The target was guanylate kinase from leotiomyceta.

Target sequence: MASELPTDRRPLVISGPSGVGKGTLFKLLFQRHPDTFTLSVSHTTRGPRAGEQDGVDYHYVTKDAFRDLIAHDGFVEHAQFGDNLYGTSKKTIADQTAKGKVVVLDIEMEGVKQVQKSDMDARYVFVAPPSADELERRLRGRGTESEASIQKRLTQAKVELAYAETGVHDKVIINEDLETAYKELEDFVYKA

Starting nanobody, numbered sequentially along the chain: DVQLVESGGGVVQPGGSLRLSCVASGYPISRLSVGWYRQAPGKEREKVAHINILLVTTYADSAKGRFTISRDESKNTVYLQMNSLRPEDTAAYYCRATNLPTRASYWGQGTLVTVSS

Predicted starting complex, target first:
């Protein structure tokens, strides 16, 4: 049985601190509504890693091609991370929207700011940790992070939460229990 | 339903200290962004200090270096430690809590601080 389509079909921008579990949330959304939502495939200048596929994980492009897209206003947002460029293409969003999909953008805070300044009319969801202690516990529980990396992630999470407190998002979800947080996301997306 | 009760106000001499408490009931304070505001006679209410759920603090310029906001989750309480008090700090002090997901705000009834000789 096909899932009921949401009334609001604008792109859905999802952001939140590293480690908060937003990836798991939108994967559940795709699994439970397989014909309705799609992730916007970002452009990147980094090379593909083992197991990654062009057009699926990223659109892998040269730096020159990426900069040409910038010059022609081809991105709704773009950023540099390390030595590589990442961006969300206007064409990718338009193509998926034309196919009747609600496009999901999984982007970080600086990208959210760019999309908000753009002509794109979108809905914004922020996924927050339930507390400082819980976020730290989740980051430390991975067992693979240095103390310096954990502190950097905690610092960035604080900056991102402060931005969310300015009221720029349409919905804030505290991800304490995954199924409860998912229900909040689903209810928001499908509200009239 | 969240209720906030402030306490710790009083009369103090210039240069003195006071510690204000904002006790929350009905909801965990750790899930709320909490600010201290003040309103002097004839003036508008102004934010003095704020602490969010990740313990990020911010202060008005007039409070920096003298006031410290903190949270004690075991007592469901947010504090405002006020040091080096000045006559200009005389005001009613209010605690405000905000539930970020719902954007609901809650105010306490206030506590009076008077700084005078």
């Amino acid at each position: 049985m096909a899932s009921e389509l949401p009334t609001d079909r604008r792109p859905l921008v999802i952001s939140g601190p590293s480690g908060v579990g937003k990836g798991t949330l939108f994967k559940l959304l795709f699994q439970r509504h397989p014909d309705t939502f799609t992730l916007s495939v970002s452009h990147t200048t980094r090379g593909p890693r083992a197991g990654e596929q062009d057009g699926v994980d990223y659109h892998y492009v040269t730096k020159d091609a990426f900069r040409d897209l910038i010059a022609h206003d081809g991105f709704v947002e773009h950023a540099q991370f390390g030595d590589n460029l990442y961006g969300t293409s206007k064409k990718t969003i338009a193509d998926q929207t034309a196919k009747g999909k609600v496009v999901v953008l999984d982007i970080e805070m600086e990208g959210v700011k760019q999309v908000q300044k753009s002509d794109m009319d979108a809905r914004y969801v922020f996924v927050a940790p339930p507390s400082a202690d819980e976020l730290e516990r989740r980051l430390r529980g991975r067992g693979t992070e240095s103390e310096a990396s954990i502190q950097k992630r905690l610092t960035q999470a604080k900056v991102e939460l402060a931005y969310a407190e300015t009221g720029v998002h349409d919905k804030v979800i505290i991800n304490e229990d995954l199924e409860t947080a998912y229900k909040e996301l689903e209810d928001f997306v499908y509200k009239a | 339903d969240v209720q906030l009760v402030e306490s710790g106000g009083g009369v103090v001499q210039p240069g003195g200290s006071l510690r204000l408490s904002c006790v929350a009931s009905g909801y965990p304070i750790s899930r709320l962004s909490v600010g201290w505001y003040r309103q002097a006679p004839g003036k508008e209410r102004e934010k003095v200090a704020h602490i969010n759920i990740l313990l990020v603090t911010t202060y008005a310029d007039s409070a920096k270096g003298r006031f410290t906001i903190s949270r004690d989750e075991s007592k469901n309480t947010v504090y405002l430690q006020m040091n080096s008090l000045r006559p200009e700090d005389t005001a009613a002090y209010y605690c405000r809590a905000t539930n970020l997901p719902t954007r609901a705000s809650y105010w306490g009834q206030g506590t009076l601080v008077t700084v005078s000789s």

All structures and outcomes described here were computed, and none was measured in an experiment.

Round 1 made two mutations in the nanobody, S33->N in CDR1 and L100->I in CDR3. S33 had hydrogen-bonded to the target's E165, while L100 had rested against the target's E165 and V172. The pair was predicted to diminish binding sharply, so the starting design remained the baseline. The variant could not be placed reliably on the target, leaving its contacts and the share of each mutation unknown.

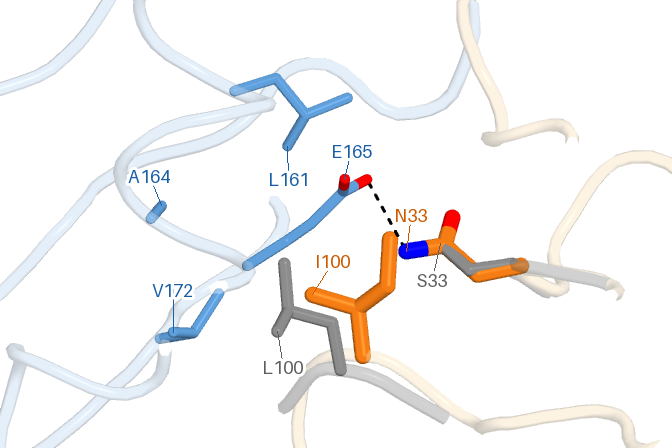
S33->N and L100->I near target L161, A164, E165 and V172, with old side chains in gray, new ones in orange and target residues in blue. Only one of the repeated predictions is pictured each time, with dashes for its possible hydrogen bonds; some don't hold up in repeat predictions, and the text doesn't count them.

Round 2 combined L100->V with R103->H, both in CDR3. The leucine had lain against target E165 and V172, and the arginine had hydrogen-bonded to the backbone of target H169. Predicted binding was greatly diminished, and neither mutation was kept. No dependable pose emerged. Both replacements were shorter than the originals, so lost reach was one possible cause.

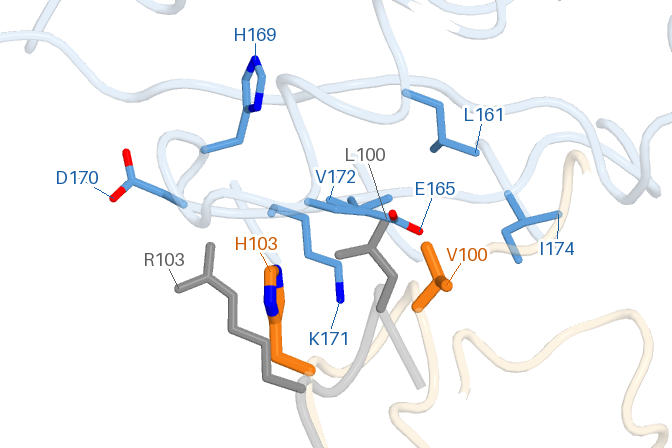
L100->V and R103->H beside target residues including E165, H169 and V172.

Round 3 paired S30->T in CDR1 with I53->W in CDR2. S30 had only grazed target P130, whereas I53 had sat against target L161. Together they were predicted to diminish binding, and the baseline stood. The binding geometry was uncertain, although tryptophan may have been too bulky for the space that isoleucine occupied.

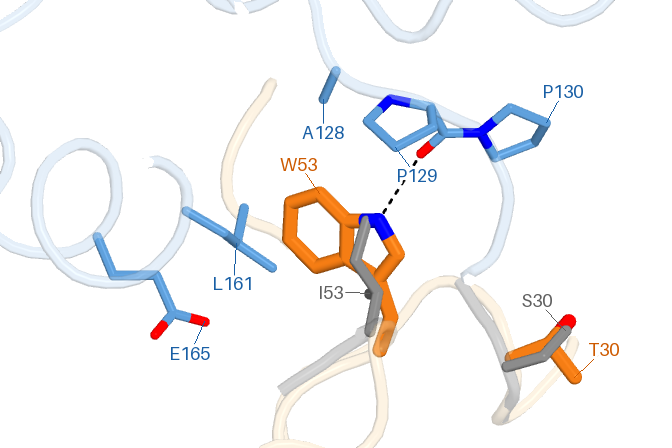
S30->T and I53->W with target P129, P130, L161 and E165.

Round 4 tested S33->K alone, replacing the CDR1 serine that had hydrogen-bonded to target E165. This was predicted to boost binding, and the variant became the baseline. K33 lay against E165 and formed a salt bridge with it. A long, positively charged side chain probably suited the glutamate better than a small hydroxyl did, enough to outweigh the contacts lost between binder N52 and target L161 and between binder L54 and target S131.

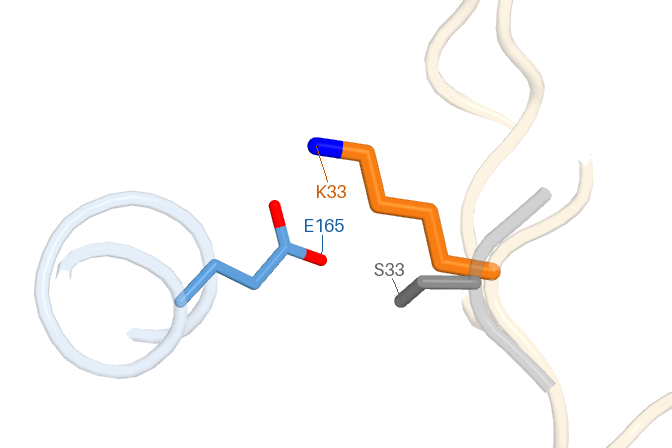
S33->K next to target E165.

Round 5 introduced S30->Q in CDR1 and T98->I in CDR3. The serine had brushed target P130, and the threonine had made no consistent contact. Predicted binding was essentially unchanged, and the mutations were not carried forward. Q30 still only skimmed P130 and I98 found no steady partner, which probably explained the lack of effect.

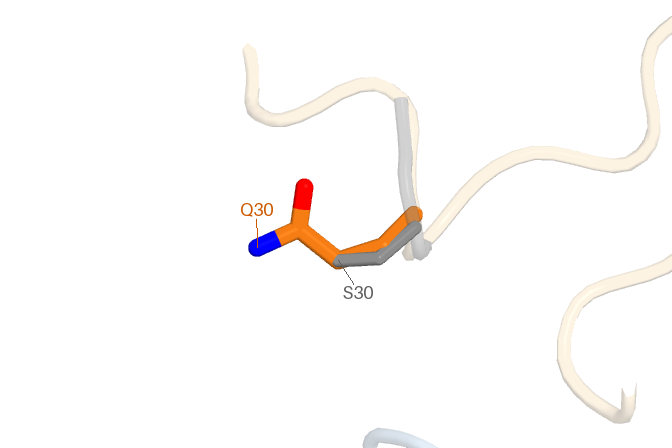
S30->Q, with no target residue close enough to be drawn.

Round 6 combined K33->S in CDR1 with I53->F in CDR2. K33 had held the salt bridge to target E165, while I53 had touched target L161 and shared a backbone-to-backbone hydrogen bond with target A132. The pair was predicted to diminish binding severely and was dropped. S33 returned to a simple hydrogen bond with E165, and F53 kept the L161 contact but lost the backbone bond. Nearby, binder L54 regained target S131 and left target A157 and K158. Undoing round 4 likely accounted for part of the loss, and the aromatic ring may have added to it by shifting CDR2.

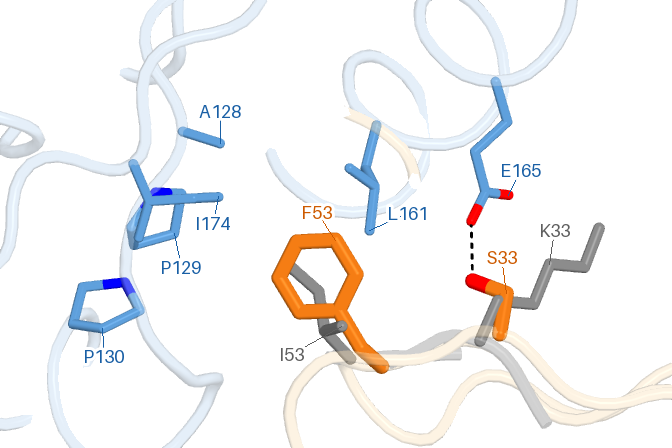
K33->S and I53->F among target residues including P129, P130, L161 and E165.

In round 7, R31->K replaced the CDR1 arginine that had formed a salt bridge with target E176. Modelled binding stayed about level, so the baseline retained arginine. Lysine made the same salt bridge, suggesting that positive charge mattered more here than the particular group carrying it.

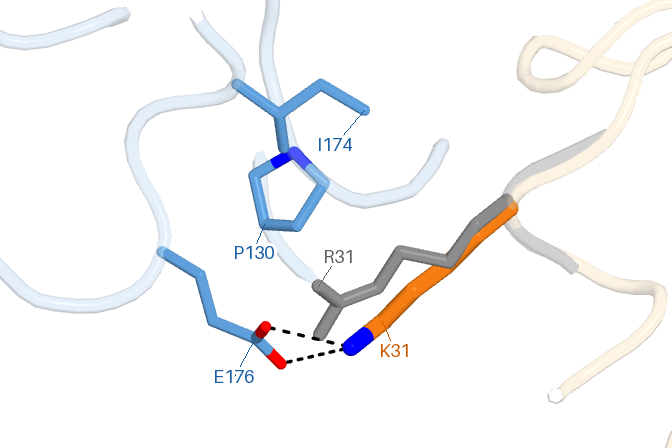
R31->K with target P130, I174 and E176.

Round 8 made T58->E in CDR2 and N99->D in CDR3, where neither original residue had been in steady contact with the target. The combination was predicted to boost binding, and both mutations joined K33 in the baseline. Neither new side chain touched the target consistently, so the contacts did not explain the gain. The added negative charge might have influenced loop shape or longer-range electrostatics, but the two mutations were never separated.

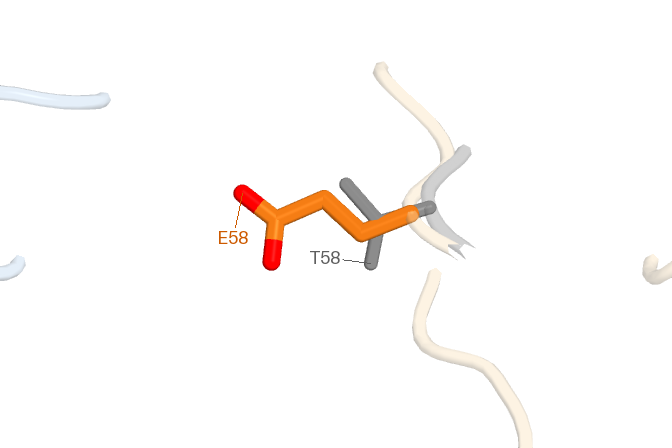
T58->E, with no target residue near enough to appear.

Round 9 brought together V56->I in CDR2 and L100->I in CDR3. V56 had leaned on target K158, and L100 in this baseline had nestled against target A164, E165 and V172. Predicted binding was strongly diminished, and the variant was set aside. There was no trustworthy pose to inspect. Its overlap with round 1 cast suspicion on I100, which branches closer to the backbone than leucine, though both rounds included another mutation.

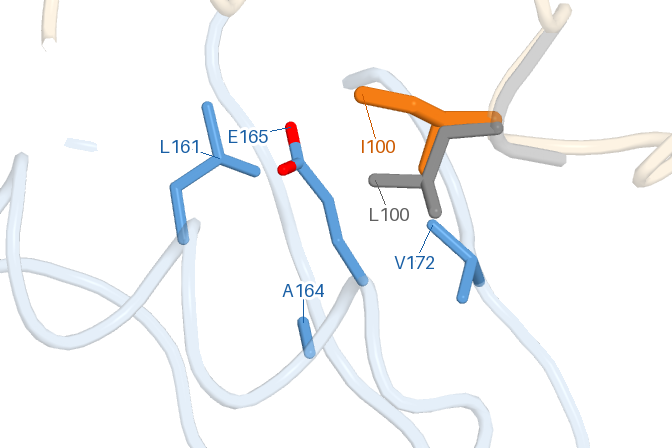
L100->I facing target L161, A164, E165 and V172.

Round 10 coupled L100->I with S30->F in CDR1. L100 had contacted target A164, E165 and V172, and S30 had lightly touched target P130 and S131. These mutations were predicted to diminish binding by a wide margin, leaving the baseline in place. F30 made only glancing contact with P130, while I100 kept E165 but lost A164 and V172. This suggested that isoleucine, despite matching leucine in size, had the wrong shape to cover that nonpolar patch. A cost from F30 could not be excluded.

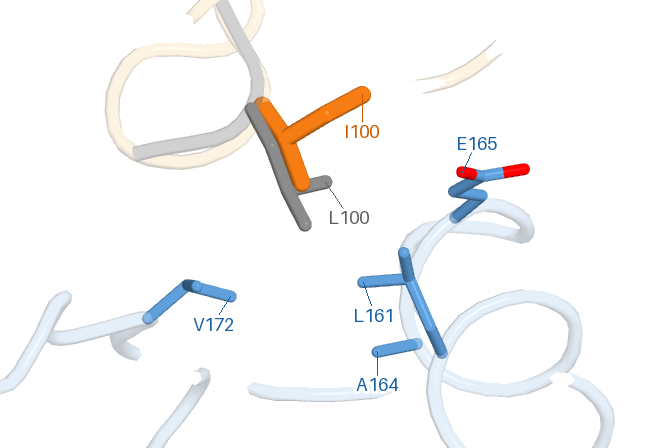
L100->I shown with target L161, A164, E165 and V172.

Round 11 tried I53->Y in CDR2 with R103->L in CDR3. I53 had met target L161 and bonded through its backbone to target A132. R103 had lain against target G167 and hydrogen-bonded to the backbone of target H169. Binding was predicted to diminish steeply, and both mutations were discarded. The complex was too uncertain to assign contacts. A leucine side chain could not supply arginine's hydrogen bond, and tyrosine put another aromatic ring at position 53, so either might have contributed.

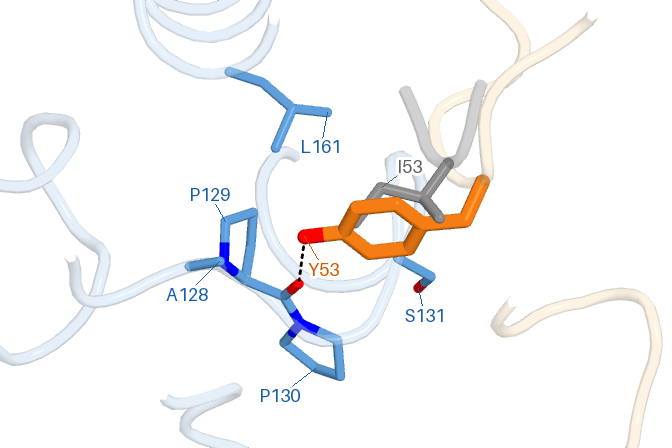
I53->Y near target A128, P129, P130, S131 and L161.

Round 12 made V56->T in CDR2 and S105->A in CDR3. The valine had rested on target K158, and the serine had lacked a steady target partner. The pair was predicted to boost binding and entered the baseline alongside K33, E58 and D99. T56 only grazed K158 and A105 made no consistent contact, so no new interaction accounted for the improvement. A polar threonine may have suited a partly exposed site beside a lysine, but the benefit could equally have come from A105.

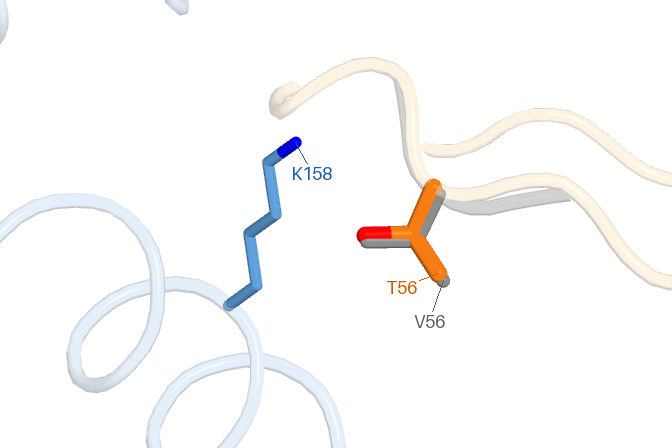
V56->T beside target K158.

Round 13 combined S30->D in CDR1 with L55->P in CDR2. S30 had skimmed target P130 and S131, while L55 had sat against target A132. Modelled binding was heavily diminished, and the baseline was retained. No reliable arrangement of the complex was found. Proline restricts the backbone and could have distorted the loop carrying binder I53 and L54, although the new charge at position 30 was also a possible cause.

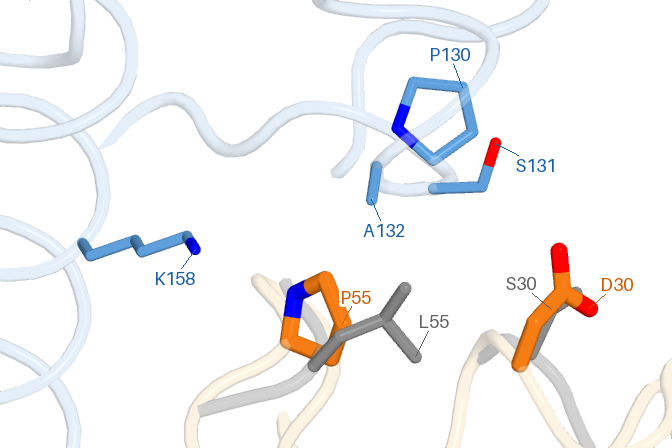
S30->D and L55->P laid onto the baseline's pose, with target P130, S131, A132 and K158.

Round 14 changed two CDR1 residues, P28->S and S30->Q. The proline had made no regular contact, and the serine had been at the fringe of target P130 and S131. Predicted binding hardly moved, and neither mutation was adopted. Q30 now settled against S131, and binder framework residue E73 was no longer close to the like-charged target D133. Both changes looked helpful, but they were apparently minor or offset by the removal of proline.

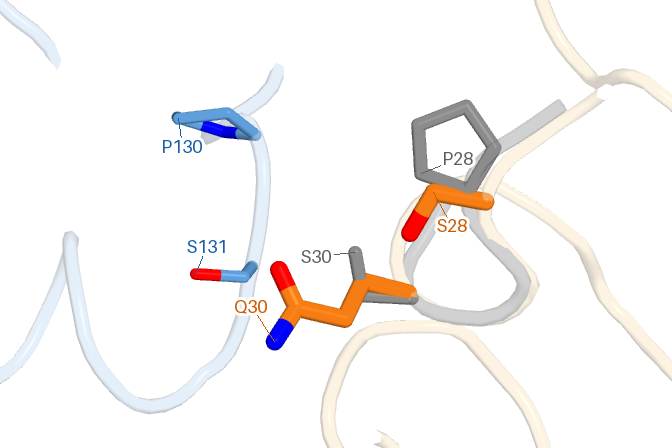
P28->S and S30->Q with target P130 and S131.

Round 15 introduced L55->Y in CDR2 and L100->W in CDR3. L55 had contacted target A132, and L100 had covered target A164, E165 and V172. The combination was predicted to diminish binding greatly and was not kept. Its position on the target was unresolved. The larger aromatic side chains may have crowded sites that accommodated leucine, though their separate effects were unknown.

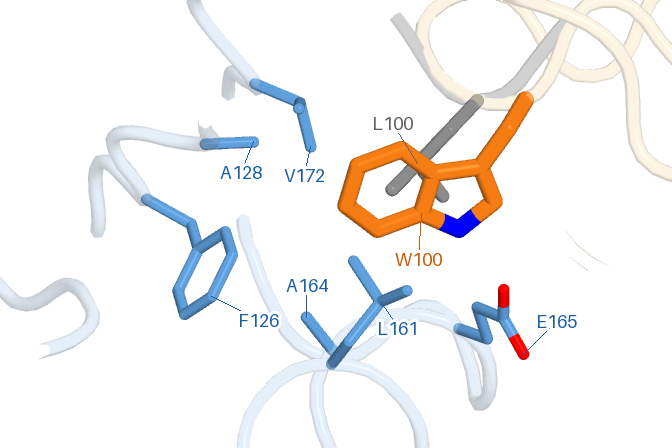
L100->W amid target residues including F126, L161, A164, E165 and V172.

Round 16 made N52->T and L54->I, both in CDR2. N52 had touched and hydrogen-bonded to target E165, and L54 had fitted among target A132, A157, K158 and L161. Predicted binding was sharply diminished, so the baseline held. Without a credible pose, any explanation was tentative: threonine may have fallen short of E165, or isoleucine may have fitted the leucine's site poorly.

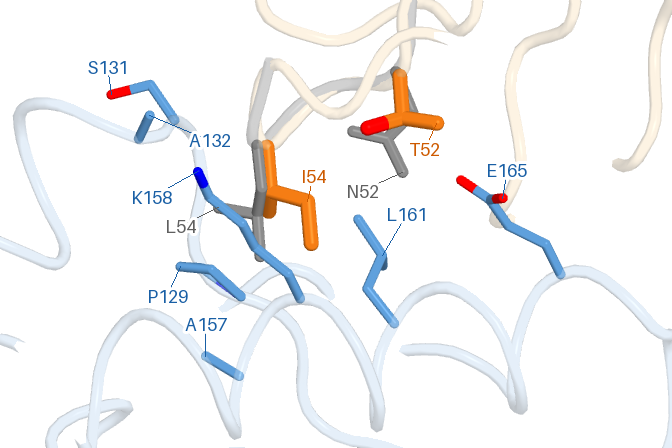
N52->T and L54->I overlaid on the baseline's pose, near target A132, A157, K158, L161 and E165.

Round 17 tested L100->G by itself, removing the CDR3 side chain that had lain across target A164, E165 and V172. It was predicted to diminish binding drastically and was rejected. New contacts could not be established, but this variant did isolate position 100. Lost nonpolar packing, perhaps with a more flexible loop, was the likely reason. A need for leucine's particular size and shape would also fit the variants carrying isoleucine, valine and tryptophan there.

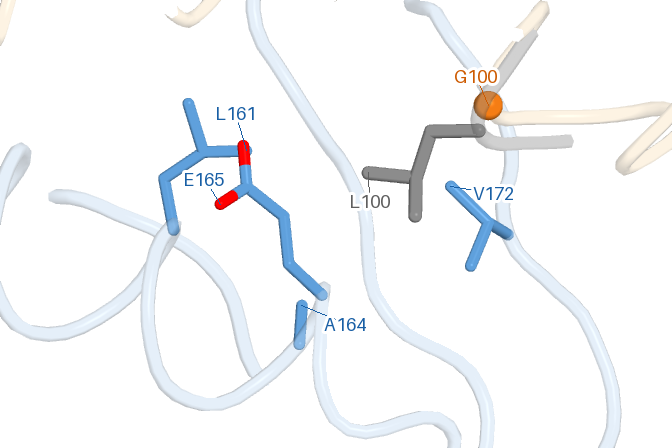
L100->G placed on the baseline's pose, with target L161, A164, E165 and V172.

The best design overall came from round 12 and carried S33->K, V56->T, T58->E, N99->D and S105->A. Together these were predicted to boost binding greatly over the starting nanobody, with moderate confidence in the modelled interface.

Final sequence: DVQLVESGGGVVQPGGSLRLSCVASGYPISRLKVGWYRQAPGKEREKVAHINILLTTEYADSAKGRFTISRDESKNTVYLQMNSLRPEDTAAYYCRATDLPTRAAYWGQGTLVTVSS

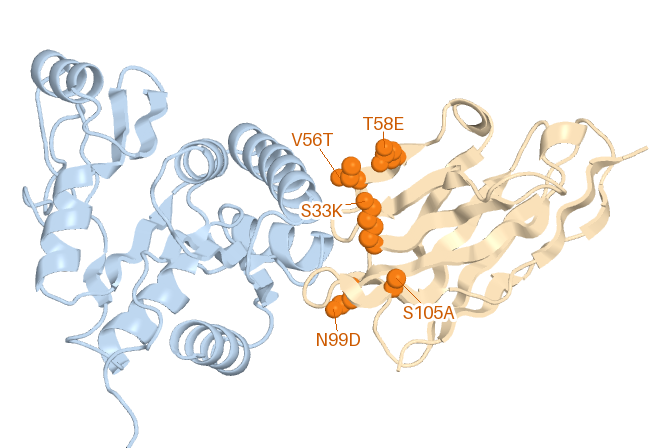
The whole final complex, with the target in pale blue, the binder in pale orange and side chains that differ from the start as orange spheres.

The predictions favored a binder that met the target's glutamates with positive charge. Lysine at binder position 33, paired with target E165, was the only gain traced to a single mutation, and binder N52 hydrogen-bonded to the same glutamate. At binder position 31, either arginine or lysine served opposite target E176.

They also favored closely fitting aliphatic side chains. In CDR2, I53 met target L161 and made a backbone bond to target A132, L54 lay among target A132, A157, K158 and L161, and L55 rested on A132. In CDR3, L100 covered target A164, E165 and V172, with P101 against target V172 and I174 and R103 against target G167. The binder pairs E58 with D99 and T56 with A105 were worth retaining, although their contacts did not show why.

The clearest thing to avoid was replacing binder L100, since every variant that did so was predicted to bind far more weakly. Aromatic residues at binder position 53, proline or tyrosine at 55, and the replacements tried for N52, L54 and R103 were also disfavored, though only ever in paired mutations. Binder position 30 tolerated glutamine without benefit. Overall, the predictions favored keeping the shapes of the central leucines and isoleucine intact while placing long, positive side chains opposite target E165 and E176.